# Reshaping a minibinder against chloramphenicol acetyltransferase

The starting design is a helical minibinder of 73 residues that lays its second and third helices against the target, chloramphenicol acetyltransferase from Mucilaginibacter.

Target: MRTKIEIAGWLREDHFNLFNSFDEPYYSINVDIDVTAAYAKAKELGVTFYNYYLYSAITAINSHENFRLRAINDEVFLYDKINVTHVVLRPNGTFGFGYIPFVPTLEEFVALAKVETERILATKGLDLSIPNENIIHFSAMPSIKFTGLTHARSFGFKDSSTKLSVGKVTEVHGRKMMPLSITVHHGLIDGLHVGQFIELYQQVLNG

Starting design: GVQKYIDKAKDIRKDFREGKIDAKVAFRRLQDVRQEYVRDNSRDEMDDEDYEEFQDAYDEAFDAILEQYKKER

In silico complex, binder last:
């Protein structure tokens, strides 16, 4: 379910019109997230650390209105729910994309993630996503402590879906730190909103 | 058109309701139908309203299966 936003008279009218006129209306921010509590909590709950922080991310996304906005054919829509597409690594060294609808509990999400992962592992193809779909794109690079990141994208195509990437967890002064890259459409999301998302994500991770 | 994918989603919900398949198989088949729709349609020619209509049918089937799956746990 989605609601169309009337751009004329909208608080962000001028901001949206400016940035949506750009060929590349996107920007990226790279930060470190403290996952010390999340790592302990995942172990306590008997879920993988990966599924814990993946669910925490989509929970935080769904808790912030700007991250539920999509620009489609130069119109703006607010979605009630945002789902996740994530990268599933296969034992043969290739990957597939898994799609998981957002659900109210971690337990339900983990069960669905397992079913979807098994489906992807049983194939060798690459499922596709639709640009501006009510999803985020999530990837993990657990062997790389990145300090910056760019994504391959179809040049000239204005996909307003948020992209999240995480990297190698390292210990810094007794804390487990994980790099996070977030890429967003500036017509819909300003630096203030990114800062608010990071705070929400940290809160959800901490439990 | 989009109706054939909507019908497939509804048939998966029906098969689950009738006990012909379990929830795990039903979720997998729903994902396969979604990917079939995406793969069969050009990105440049995908109708936004058709996508929303399909996604509504997918969500209805998914929610019904999830609700029953939760009652069985």
């Amino acid at each position: 379910m989605r609601t169309k936003i009337e751009i004329a008279g909208w608080l962000r009218e001028d901001h949206f019109n400016l940035f949506n006129s750009f060929d590349e209306p996107y920007y990226s921010i790279n930060v470190d997230i403290d996952v010390t509590a999340a790592y302990a909590k995942a172990k306590e709950l008997g879920v993988t650390f990966y599924n814990y922080y993946l669910y925490s991310a989509i929970t935080a996304i769904n808790s912030h209105e700007n991250f539920r906005l999509r620009a489609i054919n130069d119109e703006v829509f607010l979605y009630d729910k945002i789902n996740v597409t994530h990268v599933v690594l296969r034992p043969n060294g290739t990957f597939g994309f898994g799609y998981i609808p957002f659900v109210p509990t971690l337990e339900e999400f983990v069960a669905l993630a397992k079913v979807e992962t098994e489906r992807i592992l049983a194939t060798k193809g690459l499922d596709l996503s639709i640009p501006n779909e009510n999803i985020i794109h999530f990837s993990a690079m657990p062997s790389i402590k990145f300090t910056g990141l760019t994504h391959a994208r179809s040049f000239g195509f204005k996909d307003s879906s948020t992209k999240l990437s995480v990297g190698k967890v390292t210990e810094v002064h007794g804390r487990k730190m994980m790099p996070l890259s977030i890429t967003v459409h500036h017509g819909l999301i300003d630096g203030l909103h990114v800062g608010q998302f990071i705070e929400l994500y940290q809160q959800v991770l901490n439990g | 058109g989009v109706q054939k994918y909507i019908d497939k989603a509804k048939d998966i919900r029906k098969d689950f309701r009738e006990g012909k398949i379990d929830a795990k198989v039903a979720f997998r088949r729903l994902q396969d139908v979604r990917q079939e729709y995406v793969r069969d349609n050009s990105r440049d020619e995908m109708d936004d309203e058709d996508y929303e209509e399909f996604q509504d049918a997918y969500d209805e089937a998914f929610d019904a299966i999830l609700e029953q799956y939760k009652k069985e746990r």

The binder's Phe27, Tyr58, Phe62 and Leu66 cover a largely hydrophobic patch formed by the target's Tyr99, Pro101, Val103 and Leu112. Other side chains gather around the target loop carrying Ile130 and Pro131, and salt bridges dot the interface.

All structures and effects here come from computation, not from experiments. Each design is built on the best one so far, called the template, and compared with it.

## What do Gln31Phe, Arg43Val, Tyr51Trp and Tyr58Val do together?

They are expected to hurt badly, and the binder can no longer be placed reliably. In the template, Gln31 hydrogen-bonds to the backbone of target Tyr99 and Tyr51 to target Glu133, while Arg43 and Tyr58 lie against target Pro131 and Pro101, respectively. No single change can be blamed.

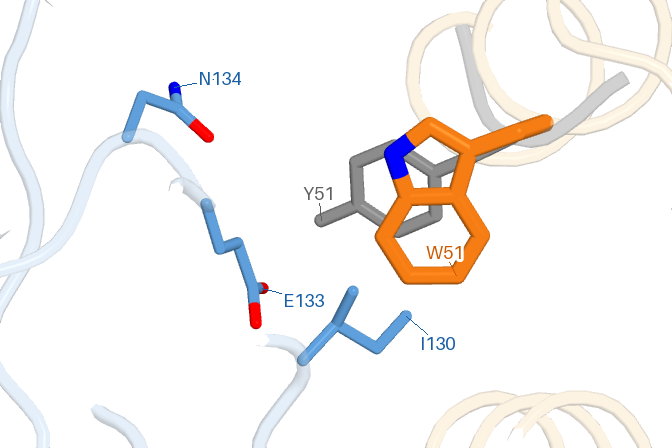
Tyr51Trp overlaid on the template's pose, with the old side chain gray, the new one orange, and target Ile130, Glu133 and Asn134 blue. In every panel, a dashed line is a polar contact in that particular model; the discussion ignores those that don't recur across predictions.

## How does Arg43Leu fare?

This change is expected to hurt greatly, leaving the pose uncertain. Arg43 rests against the target's Pro131 and Phe157, and a shorter, branched leucine may lack the necessary reach or polarity.

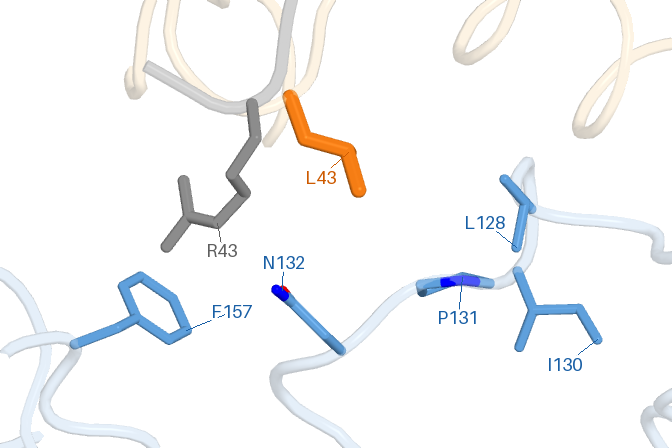
Arg43Leu beside target Pro131 and Phe157.

## What about Asp32Glu, Arg39Lys, Asp48Ser and Gln55Lys?

The set is expected to hurt severely, and no dependable complex emerges. The template's Asp32, Arg39 and Asp48 form salt bridges with target Arg119, Asp127 and Arg2, respectively, and Gln55 hydrogen-bonds to target Tyr99. Altered lengths and charges may upset these pairings.

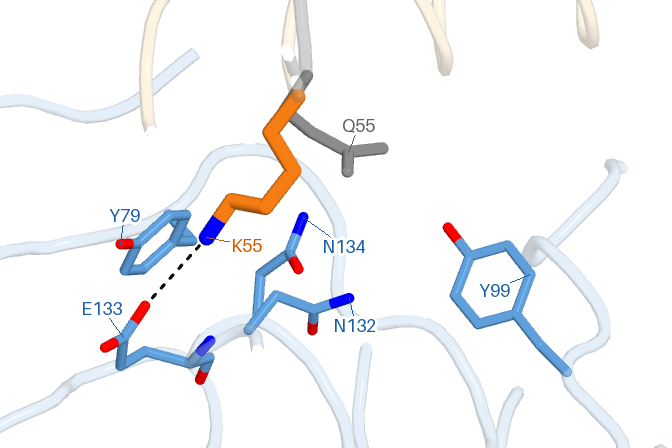
Gln55Lys near target Tyr79, Tyr99 and Asn132.

## What does Phe62Trp do?

Tryptophan is expected to hurt a great deal, with no convincing fit. Phe62 sits on the target's Pro101, Val103 and Leu112, where a larger ring may not have room.

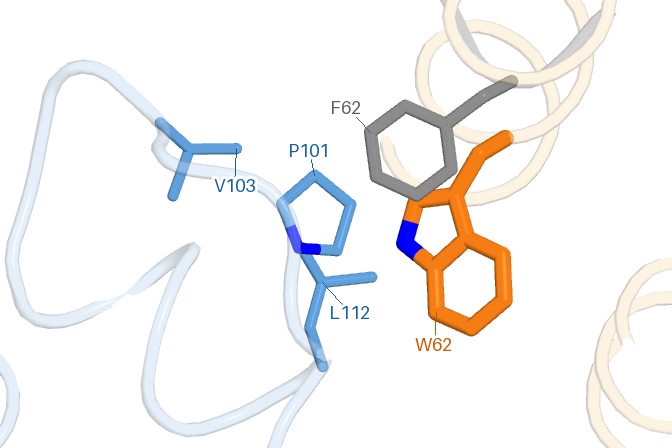
Phe62Trp with target Pro101, Val103 and Leu112.

## How do Arg43Val, Glu52His, Tyr58Phe and Arg73Lys combine?

Together they are expected to hurt badly, leaving the binder's placement unresolved. Glu52 forms a salt bridge with target Arg2 and a hydrogen bond with target Tyr79, which histidine would struggle to reproduce. But Arg43 is also replaced, so the cause stays open.

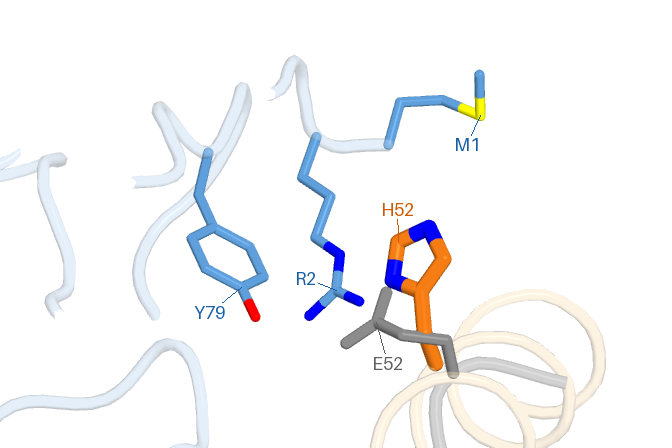
Glu52His with target Met1, Arg2 and Tyr79.

## What happens with Lys24Leu?

Leucine is expected to help, and this design becomes the template. Lys24 touches target Val115 and pairs with target Glu118, whereas leucine keeps only the valine contact. A nonpolar neighbor probably suits Val115 well enough to outweigh the lost salt bridge. Elsewhere, binder Tyr51 gains a hydrogen bond to target Asn134, while Asp48 comes close to the target's like-charged Glu133.

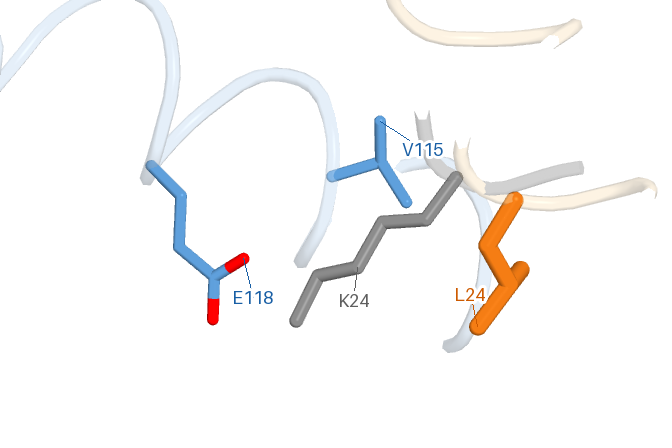
Lys24Leu beside target Val115 and Glu118.

## How does Gln31Tyr compare?

It is expected to hurt. Gln31 hydrogen-bonds to the target's Tyr99 backbone and to Glu116. Tyrosine touches both residues, plus Pro101 and Val115, but bonds to the target's Leu112 backbone instead. The broader contact apparently cannot replace the well-placed amide.

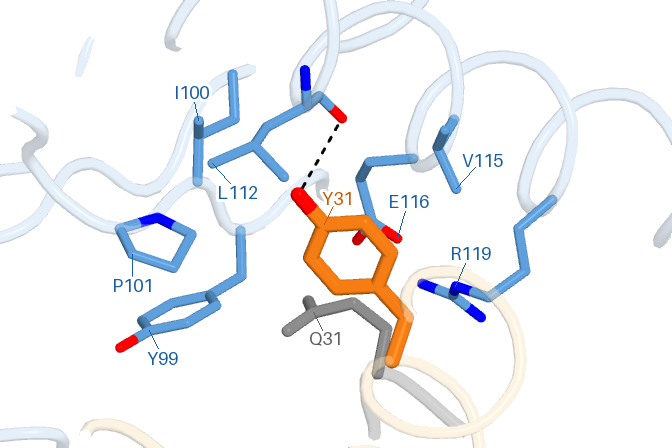
Gln31Tyr among target Tyr99, Pro101, Leu112, Val115 and Glu116.

## What about Leu24His?

Histidine is expected to hurt, so leucine stays. Both touch target Val115, but the polar ring is probably a poorer partner for it. The binder's Arg28 and Asp48 also lose contact with target Arg119 and Ile72, respectively.

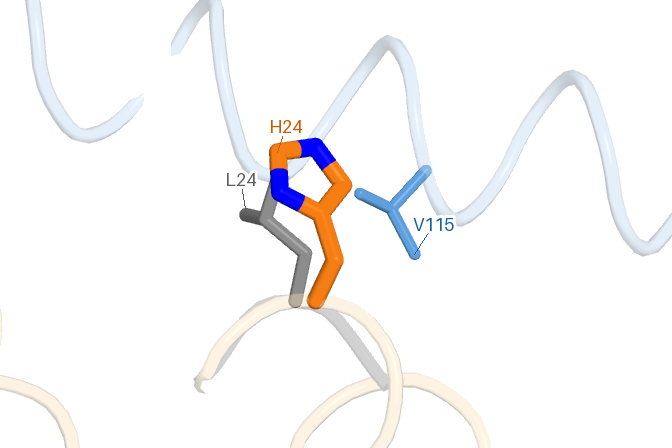
Leu24His next to target Val115.

## What does Glu49Tyr do?

This change is expected to hurt severely, and no trustworthy pose remains. Neutral tyrosine cannot keep Glu49's salt bridge to target Arg2, though its bulk could equally be the trouble.

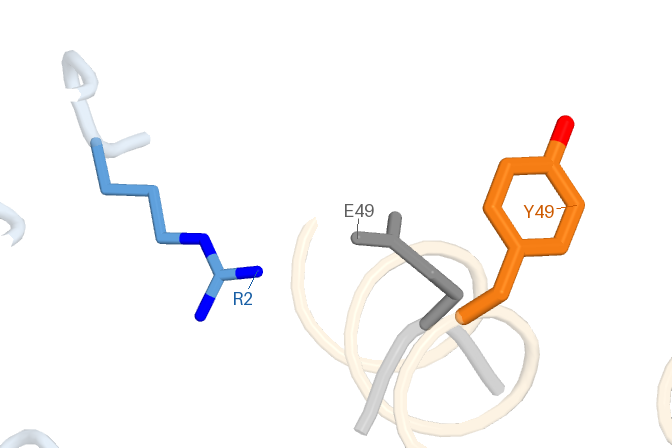
Glu49Tyr next to target Arg2.

## How does Tyr51Val fare?

Valine is expected to help greatly, and it joins Leu24 in the template. Tyr51 touches target Pro131 and hydrogen-bonds to Asn134, whereas valine nestles against the target's Ile130, Pro131 and Asn132. The smaller side chain may let the binder settle better: Phe27 now reaches target Pro101 and Val115, and Asp48 is no longer close to target Glu133. The gain comes even though binder Arg39 and Glu49 lose their salt bridges.

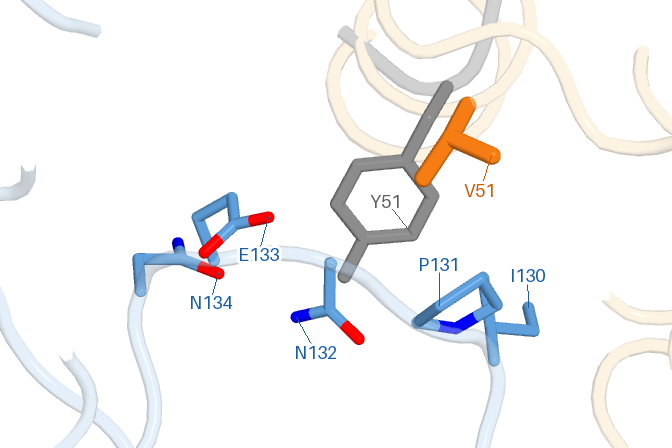
Tyr51Val along the target loop from Ile130 to Asn134.

## What happens with Arg34Tyr?

The swap is expected to hurt badly. Both side chains touch target Tyr99 and Ile130 and hydrogen-bond to Asn132, so the local contacts do not explain it. Losses elsewhere, including binder Val51's contact with Ile130, may reflect a shifted fit.

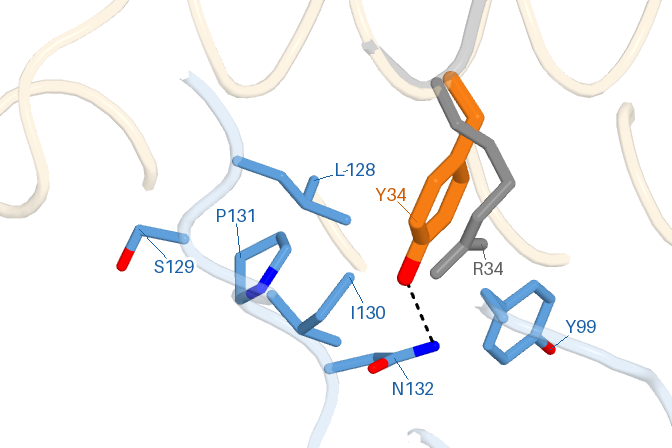
Arg34Tyr with target Tyr99, Ile130 and Asn132.

## How does Phe54Met compare?

Methionine here is expected to hurt. Phe54 leans on target Ile130, while its replacement makes no lasting target contact. The rigid ring probably supports this loop better than a flexible chain does.

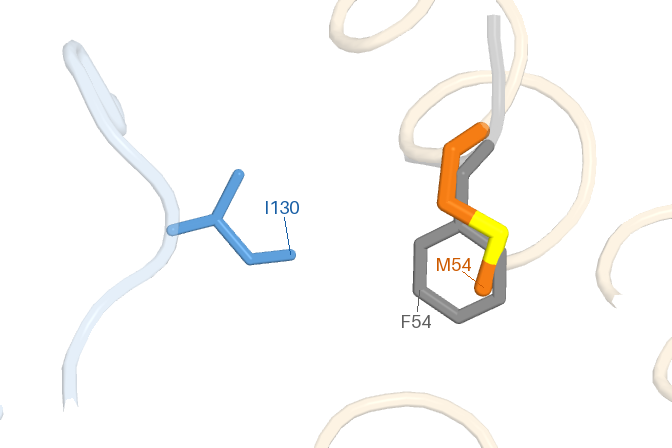
Phe54Met beside target Ile130.

## And what about Phe27Met?

This change is expected to hurt greatly, leaving the binder without a reliable position. Phe27 spans the target's Pro101, Leu112 and Val115, a surface that slender methionine may be unable to cover.

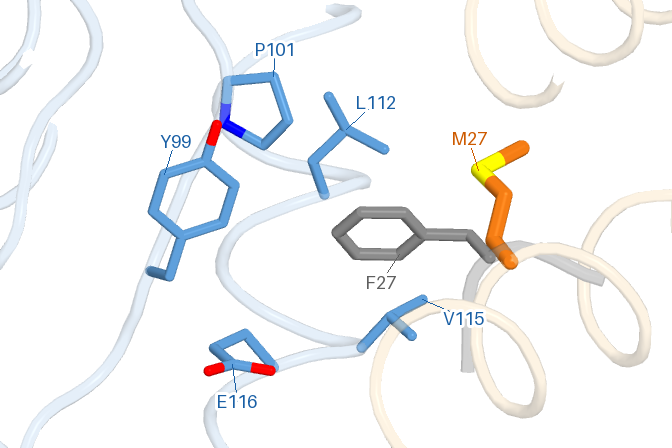
Phe27Met with target Pro101, Leu112 and Val115.

## What does Asp48Phe do?

It is expected to make little difference, so the template stands. Phenylalanine gives up the salt bridge to target Arg2 but lies against Arg2, Ile72 and Glu133. The added surface contact may roughly offset the lost charge pairing.

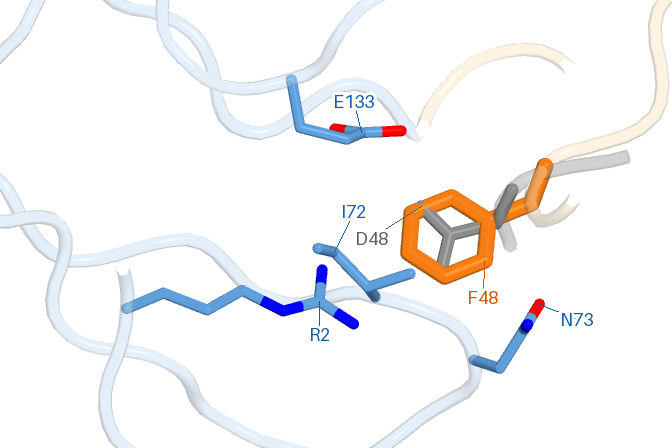
Asp48Phe among target Arg2, Ile72 and Glu133.

## How does Asp32Trp fare?

Tryptophan is expected neither to help nor to hurt appreciably, and is not kept. Asp32 only grazes target Arg119, while the new ring rests on Arg119 and Thr123. Binder Arg28 loses its own contact with Arg119, so one interaction may simply replace another.

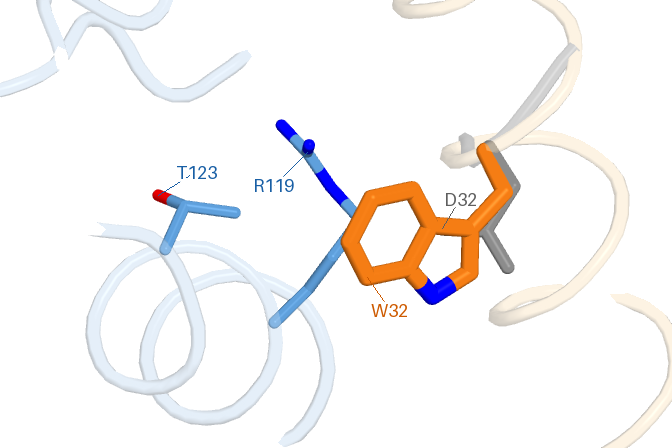
Asp32Trp beside target Arg119 and Thr123.

## What do Phe16Ala, Asp48Lys, Phe62Val and Arg73Gln do together?

They are expected to help a great deal, and all are kept. Asp48 pairs with target Arg2, whereas Lys48 pairs with target Glu133 and touches Asn73. Val62 keeps phenylalanine's contact with target Pro101 but lets go of Val103 and Leu112. Gln73 only brushes target Glu107, on which arginine rests, and position 16 has no steady target contact before or after. Binder Arg43 also gains a hydrogen bond to the backbone of target Ser129. The charge reversal is a plausible contributor, but no change is tested alone.

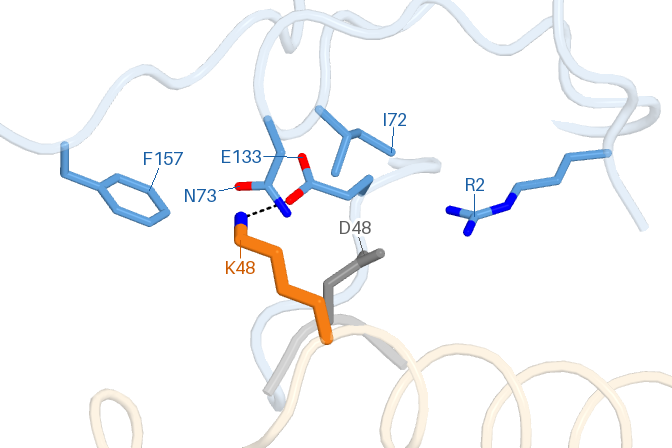
Asp48Lys with target Arg2, Asn73 and Glu133.

## The final design

This last design is the best overall, with a confidently modelled interface that is predicted to be far better than the starting one. It carries Phe16Ala, Lys24Leu, Asp48Lys, Tyr51Val, Phe62Val and Arg73Gln.

Final design: GVQKYIDKAKDIRKDAREGKIDALVAFRRLQDVRQEYVRDNSRDEMDKEDVEEFQDAYDEAVDAILEQYKKEQ

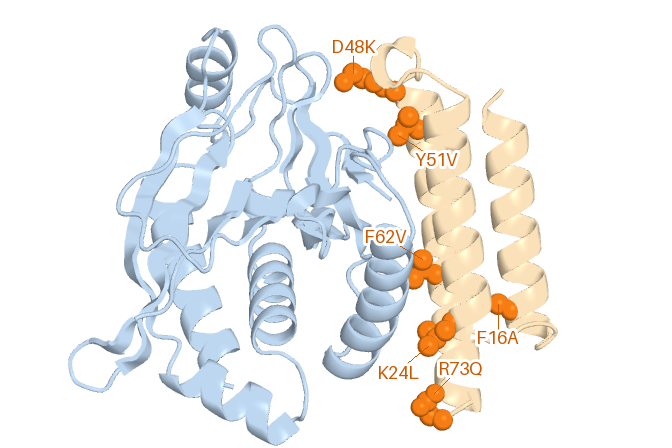
The final complex, with the target pale blue, the binder pale orange, and side chains that differ from the start as orange spheres.

## What this target wants from a binder

The predictions favor nonpolar cover for the target's Pro101, Leu112 and Val115, supplied by leucine at binder position 24 and phenylalanine at 27. Beside them, glutamine at 31 provides hydrogen bonds. Around the target's Ile130 loop, they favor a compact valine at 51, phenylalanine at 54, and arginines at 34 and 43, which combine long flanks with polar tips.

Salt bridges appear more negotiable. The best design pairs Glu49 and Glu52 with target Arg2, and Lys48 with target Glu133, but positions 32 and 48 also tolerate aromatic rings.

The predictions argue against tyrosine at 31, 34 or 49, methionine at 27 or 54, histidine at 24, leucine at 43, and tryptophan at 62, where the best design has a small valine. On this surface, matching shape and polarity appears to count for more than adding bulk.